How do you get a grip on a helical surface where hydrophobic side chains lie among charged and polar ones? A binder has to cover the greasy patches while leaving each polar group either a partner or access to water. That is our problem on bacterial small ribosomal subunit protein bS20, and our binder is a nanobody.

Here is the target: MANKPVKKNLSALKRMRQSEKRHERNQAVKSAVKTMTKKFNEVLRGGNEEEIQKVYRDIIKLLDKASSKNILHRNNSSRRISTISRKLHKYLSGKAA

And here is the starting design: QVQLVESGGGLVQAGGSLRLSCAASGFTSNDREVGWYRQAPGKEREFVAAIDERRGSTYYADSVKGRFTISRDNAKNTVYLQMNSLKPEDTAVYYCAVIDLSSPGSSKLYVYWGQGTQVTVSS

Predicted structure:
């Protein structure tokens, strides 16, 4: 009962390592998007304006980066940006005298 | 120095139309959102519409969807709010606001407000 022997040339092993490294980076970005979206919703409830502003700017930059590197589809990134922008505009509605 | 100038307000009959303009100057990039807000007497200011100038996305409050259209003139650095099918409930002071997203090295979100333009819709 012969199993396929694991004999790979160096080029095939290199391509495998690079593919795994790229996958890890993409997953880290997707996780960061998820985490920062949760943080944005939390800081909106807490009302700390400086933190709201910082997280909003950071998540916009992260979503733009994810789109430009094809980690998220452009439409997905645009939809996520639209969602957080509407929440920020709602926050700004209640602030002025 | 940033300056915002609103124009286009006035008195109009219900069912009529007005177009508001927000001319913005002093910004260094198009990484910004331009929005319209309104405040009726005795009420909190409410969001009306916004456009993300870099990404082209538009956003509307439910109360104005289908009646109001926000747009941008690329050549004139001006944002318009076309208001159709106006109702007495649309009577308010309308404010232009710019949210500057282009402030590198700063964690602060800068929001600039105009002086407002009165819109009065008579029945």

Every structure and every effect of an edit comes from computation, not measurement. Numbering runs sequentially along each chain, without an antibody scheme.

## Design 1: E33Q

We begin in CDR1 with E33Q, which is expected to enhance affinity. The glutamate hydrogen-bonds to the target's Tyr56, Ser85 and His89, and glutamine keeps the same partners. A neutral amide may simply cost less to bury here than a charge. We carry Gln33 forward.

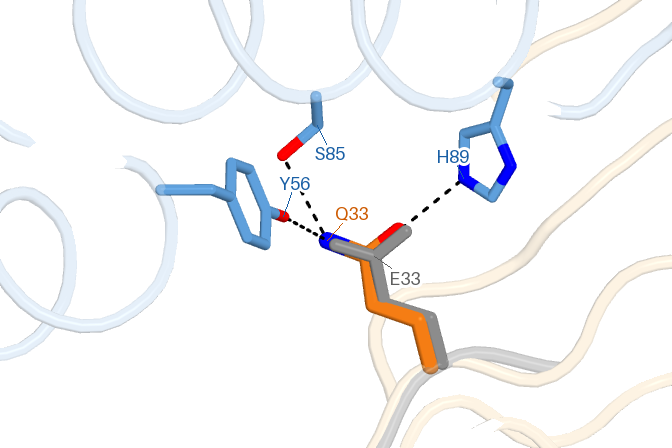
E33Q, with the old side chain in gray, the new one in orange, and the target's Tyr56, Ser85 and His89 in blue. Dashes in these pictures mark polar contacts in a single prediction; the text follows the consensus of the predictions, so the two can differ.

## Design 2: T58S

T58S, in CDR2, leaves predicted affinity about the same. Threonine only grazes the target's Arg86, and serine makes no lasting contact, so the methyl group seems to matter little. We keep threonine.

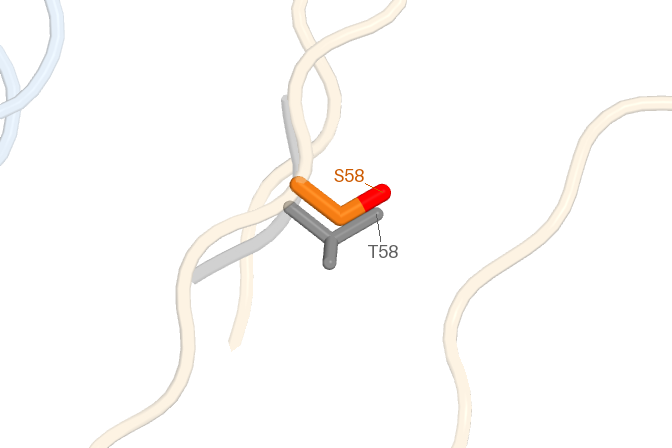
T58S, with no target residue near enough to draw.

## Design 3: Q33G+S106N

Q33G+S106N is expected to be a much weaker binder. In the best design so far, Gln33 makes its hydrogen bonds, and the backbone of Ser106, in CDR3, bonds to the target's Arg57. The edited nanobody cannot be placed reliably, so we cannot read its contacts or divide the blame. Neither edit stays.

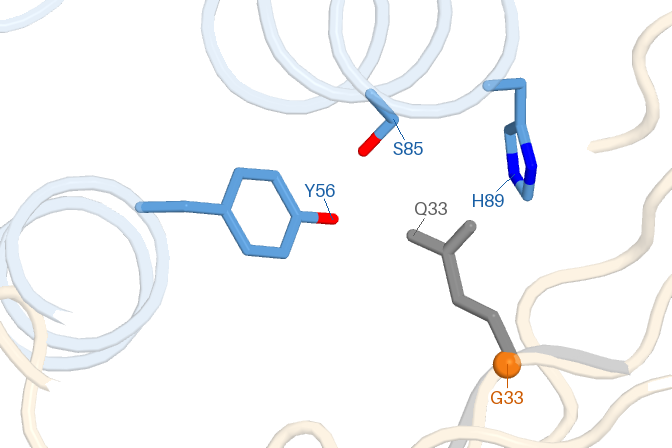
Q33G laid onto the earlier pose, beside the target's Tyr56, Ser85 and His89.

## Design 4: Q33L

Q33L comes out far behind in the prediction. Leucine rests against the target's Tyr56 and His89, but glutamine's hydrogen bonds are gone, and the binder's Arg55 loses its packing against the target's Ile81. Since leucine is close to glutamine in size, filling this space is apparently not enough: the polar neighbours seem to need a polar partner. Gln33 stays.

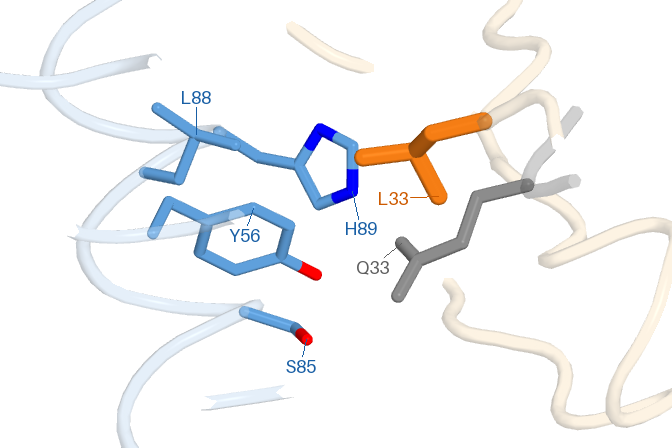
Q33L among the target's Tyr56, Ser85, Leu88 and His89.

## Design 5: Q33I+L101G

Q33I+L101G is expected to reduce affinity sharply. It removes both the hydrogen-bonding amide and a CDR3 leucine that lies against the target's Tyr56. Either loss could matter, but no dependable arrangement of the complex emerges to tell us more. We drop both edits.

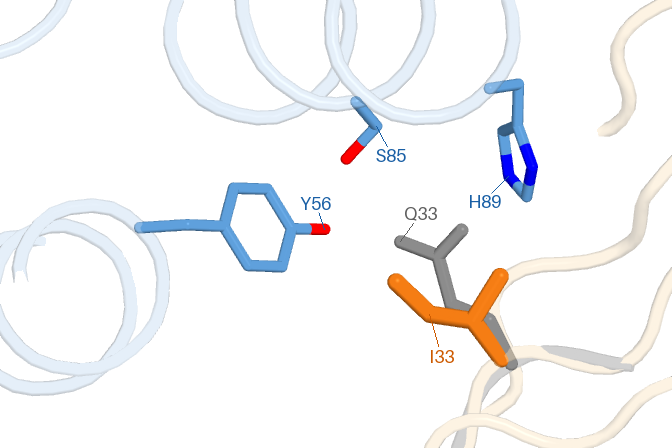
Q33I laid onto the earlier pose, with the target's Tyr56, Ser85 and His89.

## Design 6: R54G+G105S

R54G+G105S comes out ahead in the prediction. In CDR2, Arg54 gives up a salt bridge to the target's Asp64, and glycine puts no contact in its place. In CDR3, Ser105 brushes the target's Glu50, where glycine had no steady partner.

Contacts change elsewhere too. The binder's Asp31 gains a salt bridge to the target's Arg57, while Gln33 loses its bond to the target's Ser85. In the framework, Tyr37 and Arg45 give up the target's Leu92 and gain contacts with its His89 and Ser93, respectively. The benefit may lie in this rearrangement, and we cannot credit either edit alone. Both go forward.

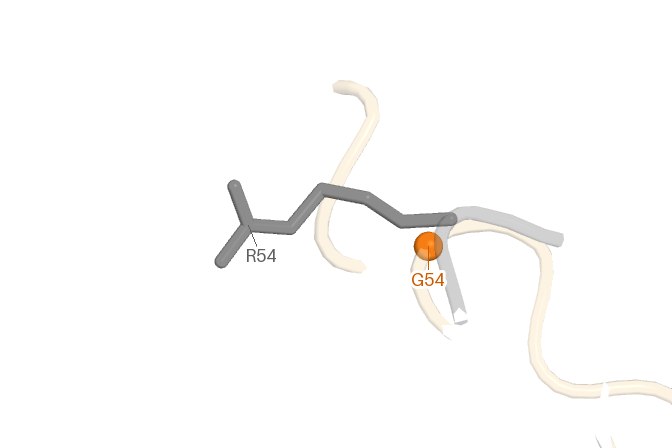
R54G, with the old binder laid onto the new pose and no target residue close enough to show.

## Design 7: S107G+Y110N

With S107G+Y110N, both in CDR3, the nanobody is expected to be a stronger binder. Ser107 skims the target's Glu50, and glycine skims both Glu49 and Glu50. Binder position 110 has no steady contact before or after, and the binder's Ile99 loses its packing against the target's His89. These contacts do not explain the gain, but this becomes the best design so far.

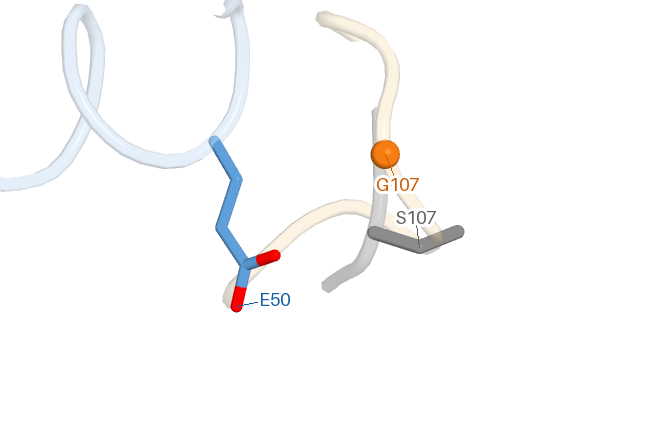
S107G beside the target's Glu50.

## Design 8: L101Y+G107D

The prediction puts L101Y+G107D far behind. Leu101 packs against the target's Gln53 and Tyr56, with backbone hydrogen bonds to Gln53 and Arg57. Tyrosine lies against the target's Tyr56 and Ile60 without those bonds, while Asp107 only grazes its Glu50 and Arg57.

The whole nanobody shifts, recovering some earlier contacts but losing others, including its Asp31 salt bridge. Either the bulkier ring or the new charge could be responsible, and we keep neither.

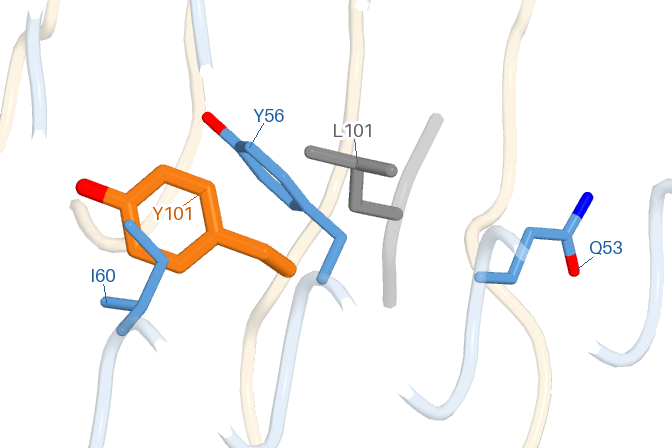
L101Y with the target's Gln53, Tyr56 and Ile60.

## Design 9: A50G

A50G, in CDR2, is expected to reduce affinity. Alanine's methyl group sits against the target's His89, which glycine hardly reaches. A new hydrogen bond from the binder's Tyr59 to the target's Ser85 evidently does not compensate. Even a methyl seems to provide useful packing here, so alanine stays.

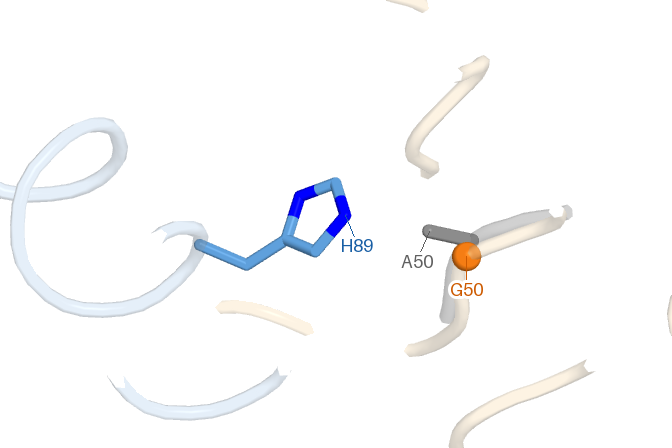
A50G next to the target's His89.

## Design 10: L101F

L101F comes out level with the best design so far in the prediction. Phenylalanine keeps leucine's packing partners and adds the target's Arg57, and the binder's Leu109 now meets the target's Tyr91. However, binder residues 101 and 103 lose their backbone bonds to the target's Gln53. Gains and losses may cancel, and we keep leucine.

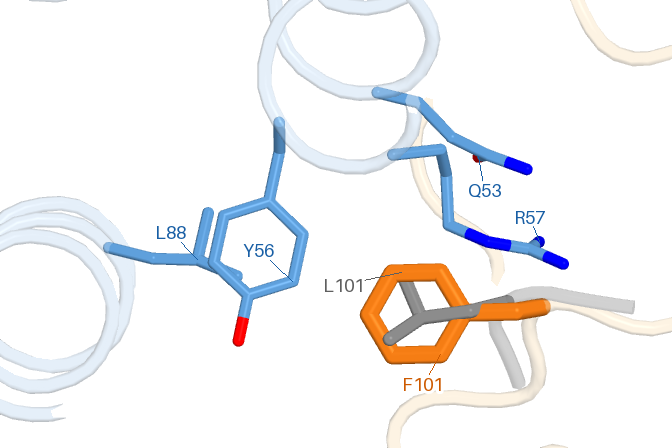
L101F among the target's Gln53, Tyr56, Arg57 and Leu88.

## Design 11: R55L+Y59F

Back in CDR2, R55L+Y59F is expected to be a weaker binder. Position 55 trades a salt bridge with the target's Asp64 for packing against its Ile60. Phe59 keeps tyrosine's contacts with the target's Ser82 and Ser85 and adds Ile81. The lost charge pair is a plausible cause, although the edits are not tested separately. Neither is kept.

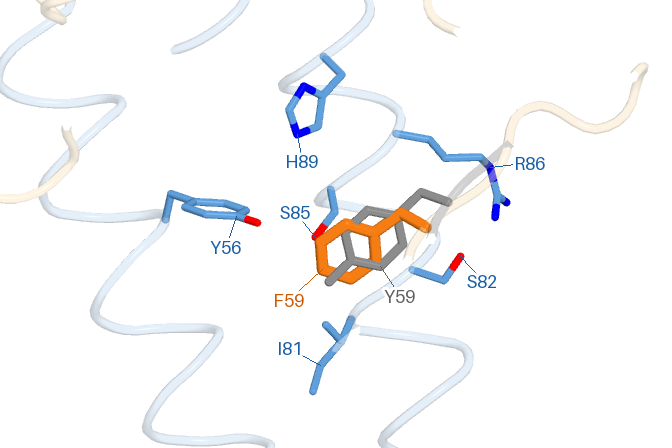
Y59F with nearby target residues, including Ile81, Ser82 and Ser85.

## Design 12: N30D+L101F

N30D+L101F makes little difference to predicted affinity. Position 30, in CDR1, has no steady contact as either residue. Phe101 extends its packing to the target's Arg57 and Leu88 but loses the backbone bond to Arg57, and the binder's Ser103 loses its bond to the target's Gln53. It looks like another even trade, and we adopt neither edit.

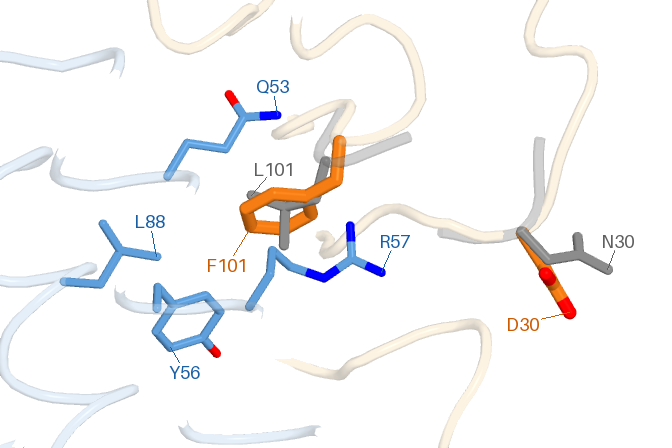
N30D+L101F, with the target's Gln53, Tyr56, Arg57 and Leu88.

## Design 13: L101F+S102K

For L101F+S102K, the prediction is roughly a tie. The ring again covers more of the target than leucine does, while binder residues 101 and 103 lose their backbone bonds. Ser102 lightly touches the target's Gln53 and Arg57, and lysine finds no lasting partner. The best design so far stands.

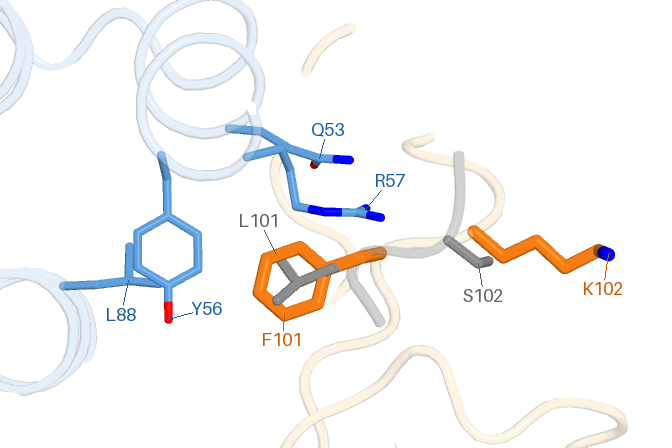
L101F+S102K near the target's Gln53, Tyr56, Arg57 and Leu88.

## Design 14: S103K

S103K is expected to leave affinity about where it is. This CDR3 position bonds to the target's Gln53 through its backbone, which lysine does too. Nearby, the binder's Ser105 settles against the target's Glu50, and Leu101 loses its own bond to Gln53. The side chain seems to matter little, and serine stays.

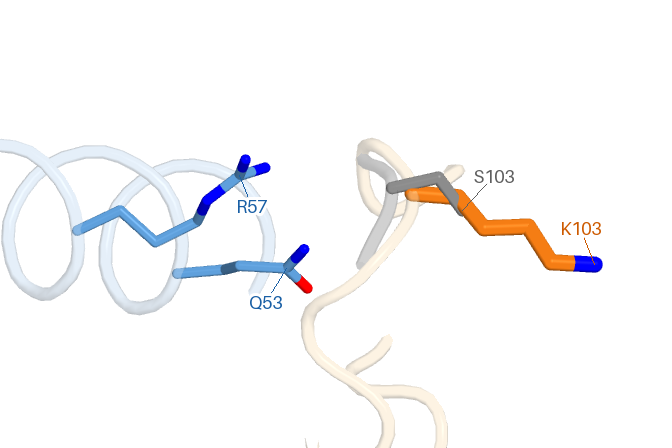
S103K with the target's Gln53 and Arg57.

## Design 15: S106R

S106R comes out neither ahead nor behind in the prediction. Neither serine nor arginine holds a contact from this part of CDR3, so the added charge presumably faces water. We leave serine in place.

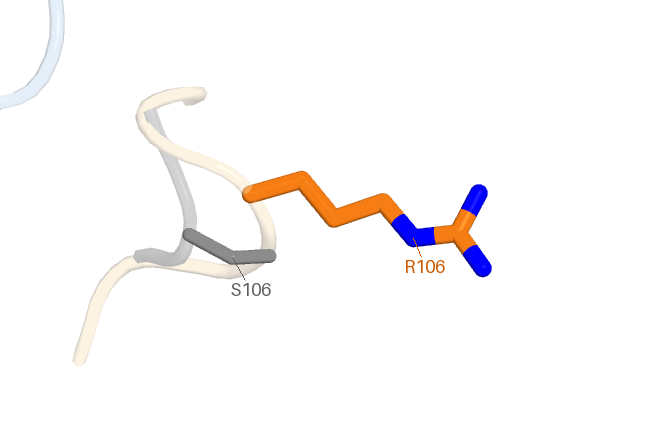
S106R, with no target residue within drawing range.

## Design 16: A50G+L109Y

A50G+L109Y is expected to reduce affinity greatly. Gly50 loses alanine's contact with the target's His89. In CDR3, Leu109 packs against the target's Glu49 and Gln53 and bonds to Glu49 through its backbone. Tyrosine moves that bond to Gln53 and lies against the target's Gln53, Tyr56 and Leu88.

The nanobody shifts, losing its Asp31 salt bridge and the backbone bonds from its Leu101 and Ser103 to the target's Gln53. A50G alone costs less, which suggests that the tyrosine adds to the damage, at least in this pairing. We discard both edits.

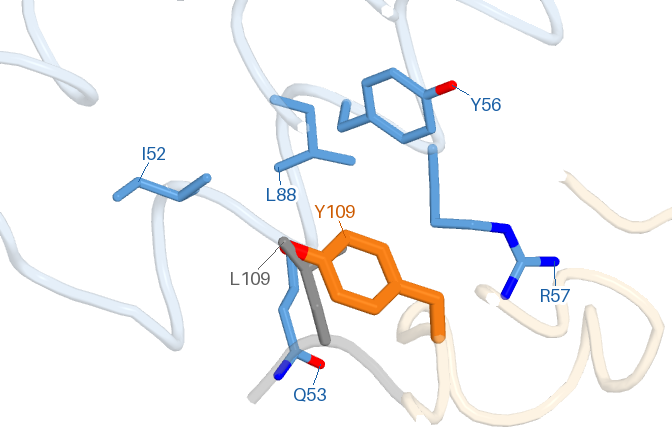
L109Y, with the old binder laid onto the new pose, among the target's Ile52, Gln53, Tyr56, Arg57 and Leu88.

## What this target wants

The best design overall is design 7, carrying E33Q+R54G+G105S+S107G+Y110N. It is expected to be a much stronger binder than the start, and its interface is predicted with confidence.

Here is its sequence: QVQLVESGGGLVQAGGSLRLSCAASGFTSNDRQVGWYRQAPGKEREFVAAIDEGRGSTYYADSVKGRFTISRDNAKNTVYLQMNSLKPEDTAVYYCAVIDLSSPSSGKLNVYWGQGTQVTVSS

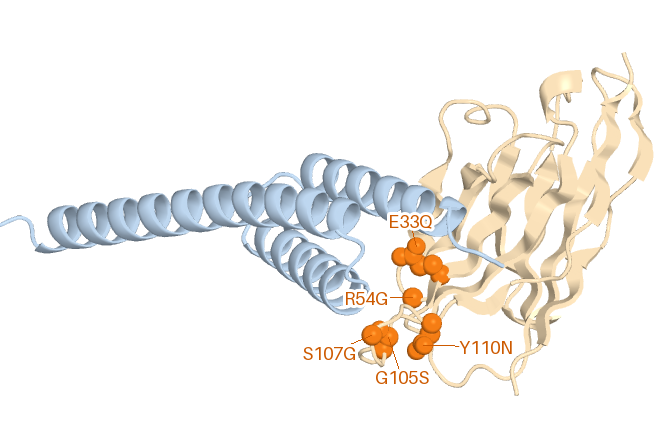
The whole final complex, with the target pale blue, the binder pale orange, and the side chains that differ from the start as orange spheres.

First, the predictions favor a neutral, hydrogen-bonding side chain at binder position 33, facing the target's Tyr56 and His89. Around that histidine they favor close packing, supplied by the binder's aromatic Tyr37 and Phe47 and the methyl of Ala50. The binder's Tyr59 covers the target's Ser82 and Ser85, and its Ile99 meets the target's Leu92.

Second, the favored design pairs charges: the binder's Asp31 with the target's Arg57, and the binder's Arg55 with the target's Asp64. One possible repulsion remains untested, between framework Lys65 and the target's Arg86.

Third, CDR3 combines packing with backbone hydrogen bonds along the target's Glu49, Gln53 and Arg57. Leucine or phenylalanine serves at binder position 101, and leucine at 109, while extra positive charge in this loop brings no predicted gain.

Finally, the predictions argue against a hydrophobic residue at binder position 33 and glycine at 50. With less certainty, because the edits come in pairs, they also argue against removing Arg55 or putting tyrosine at 101 or 109.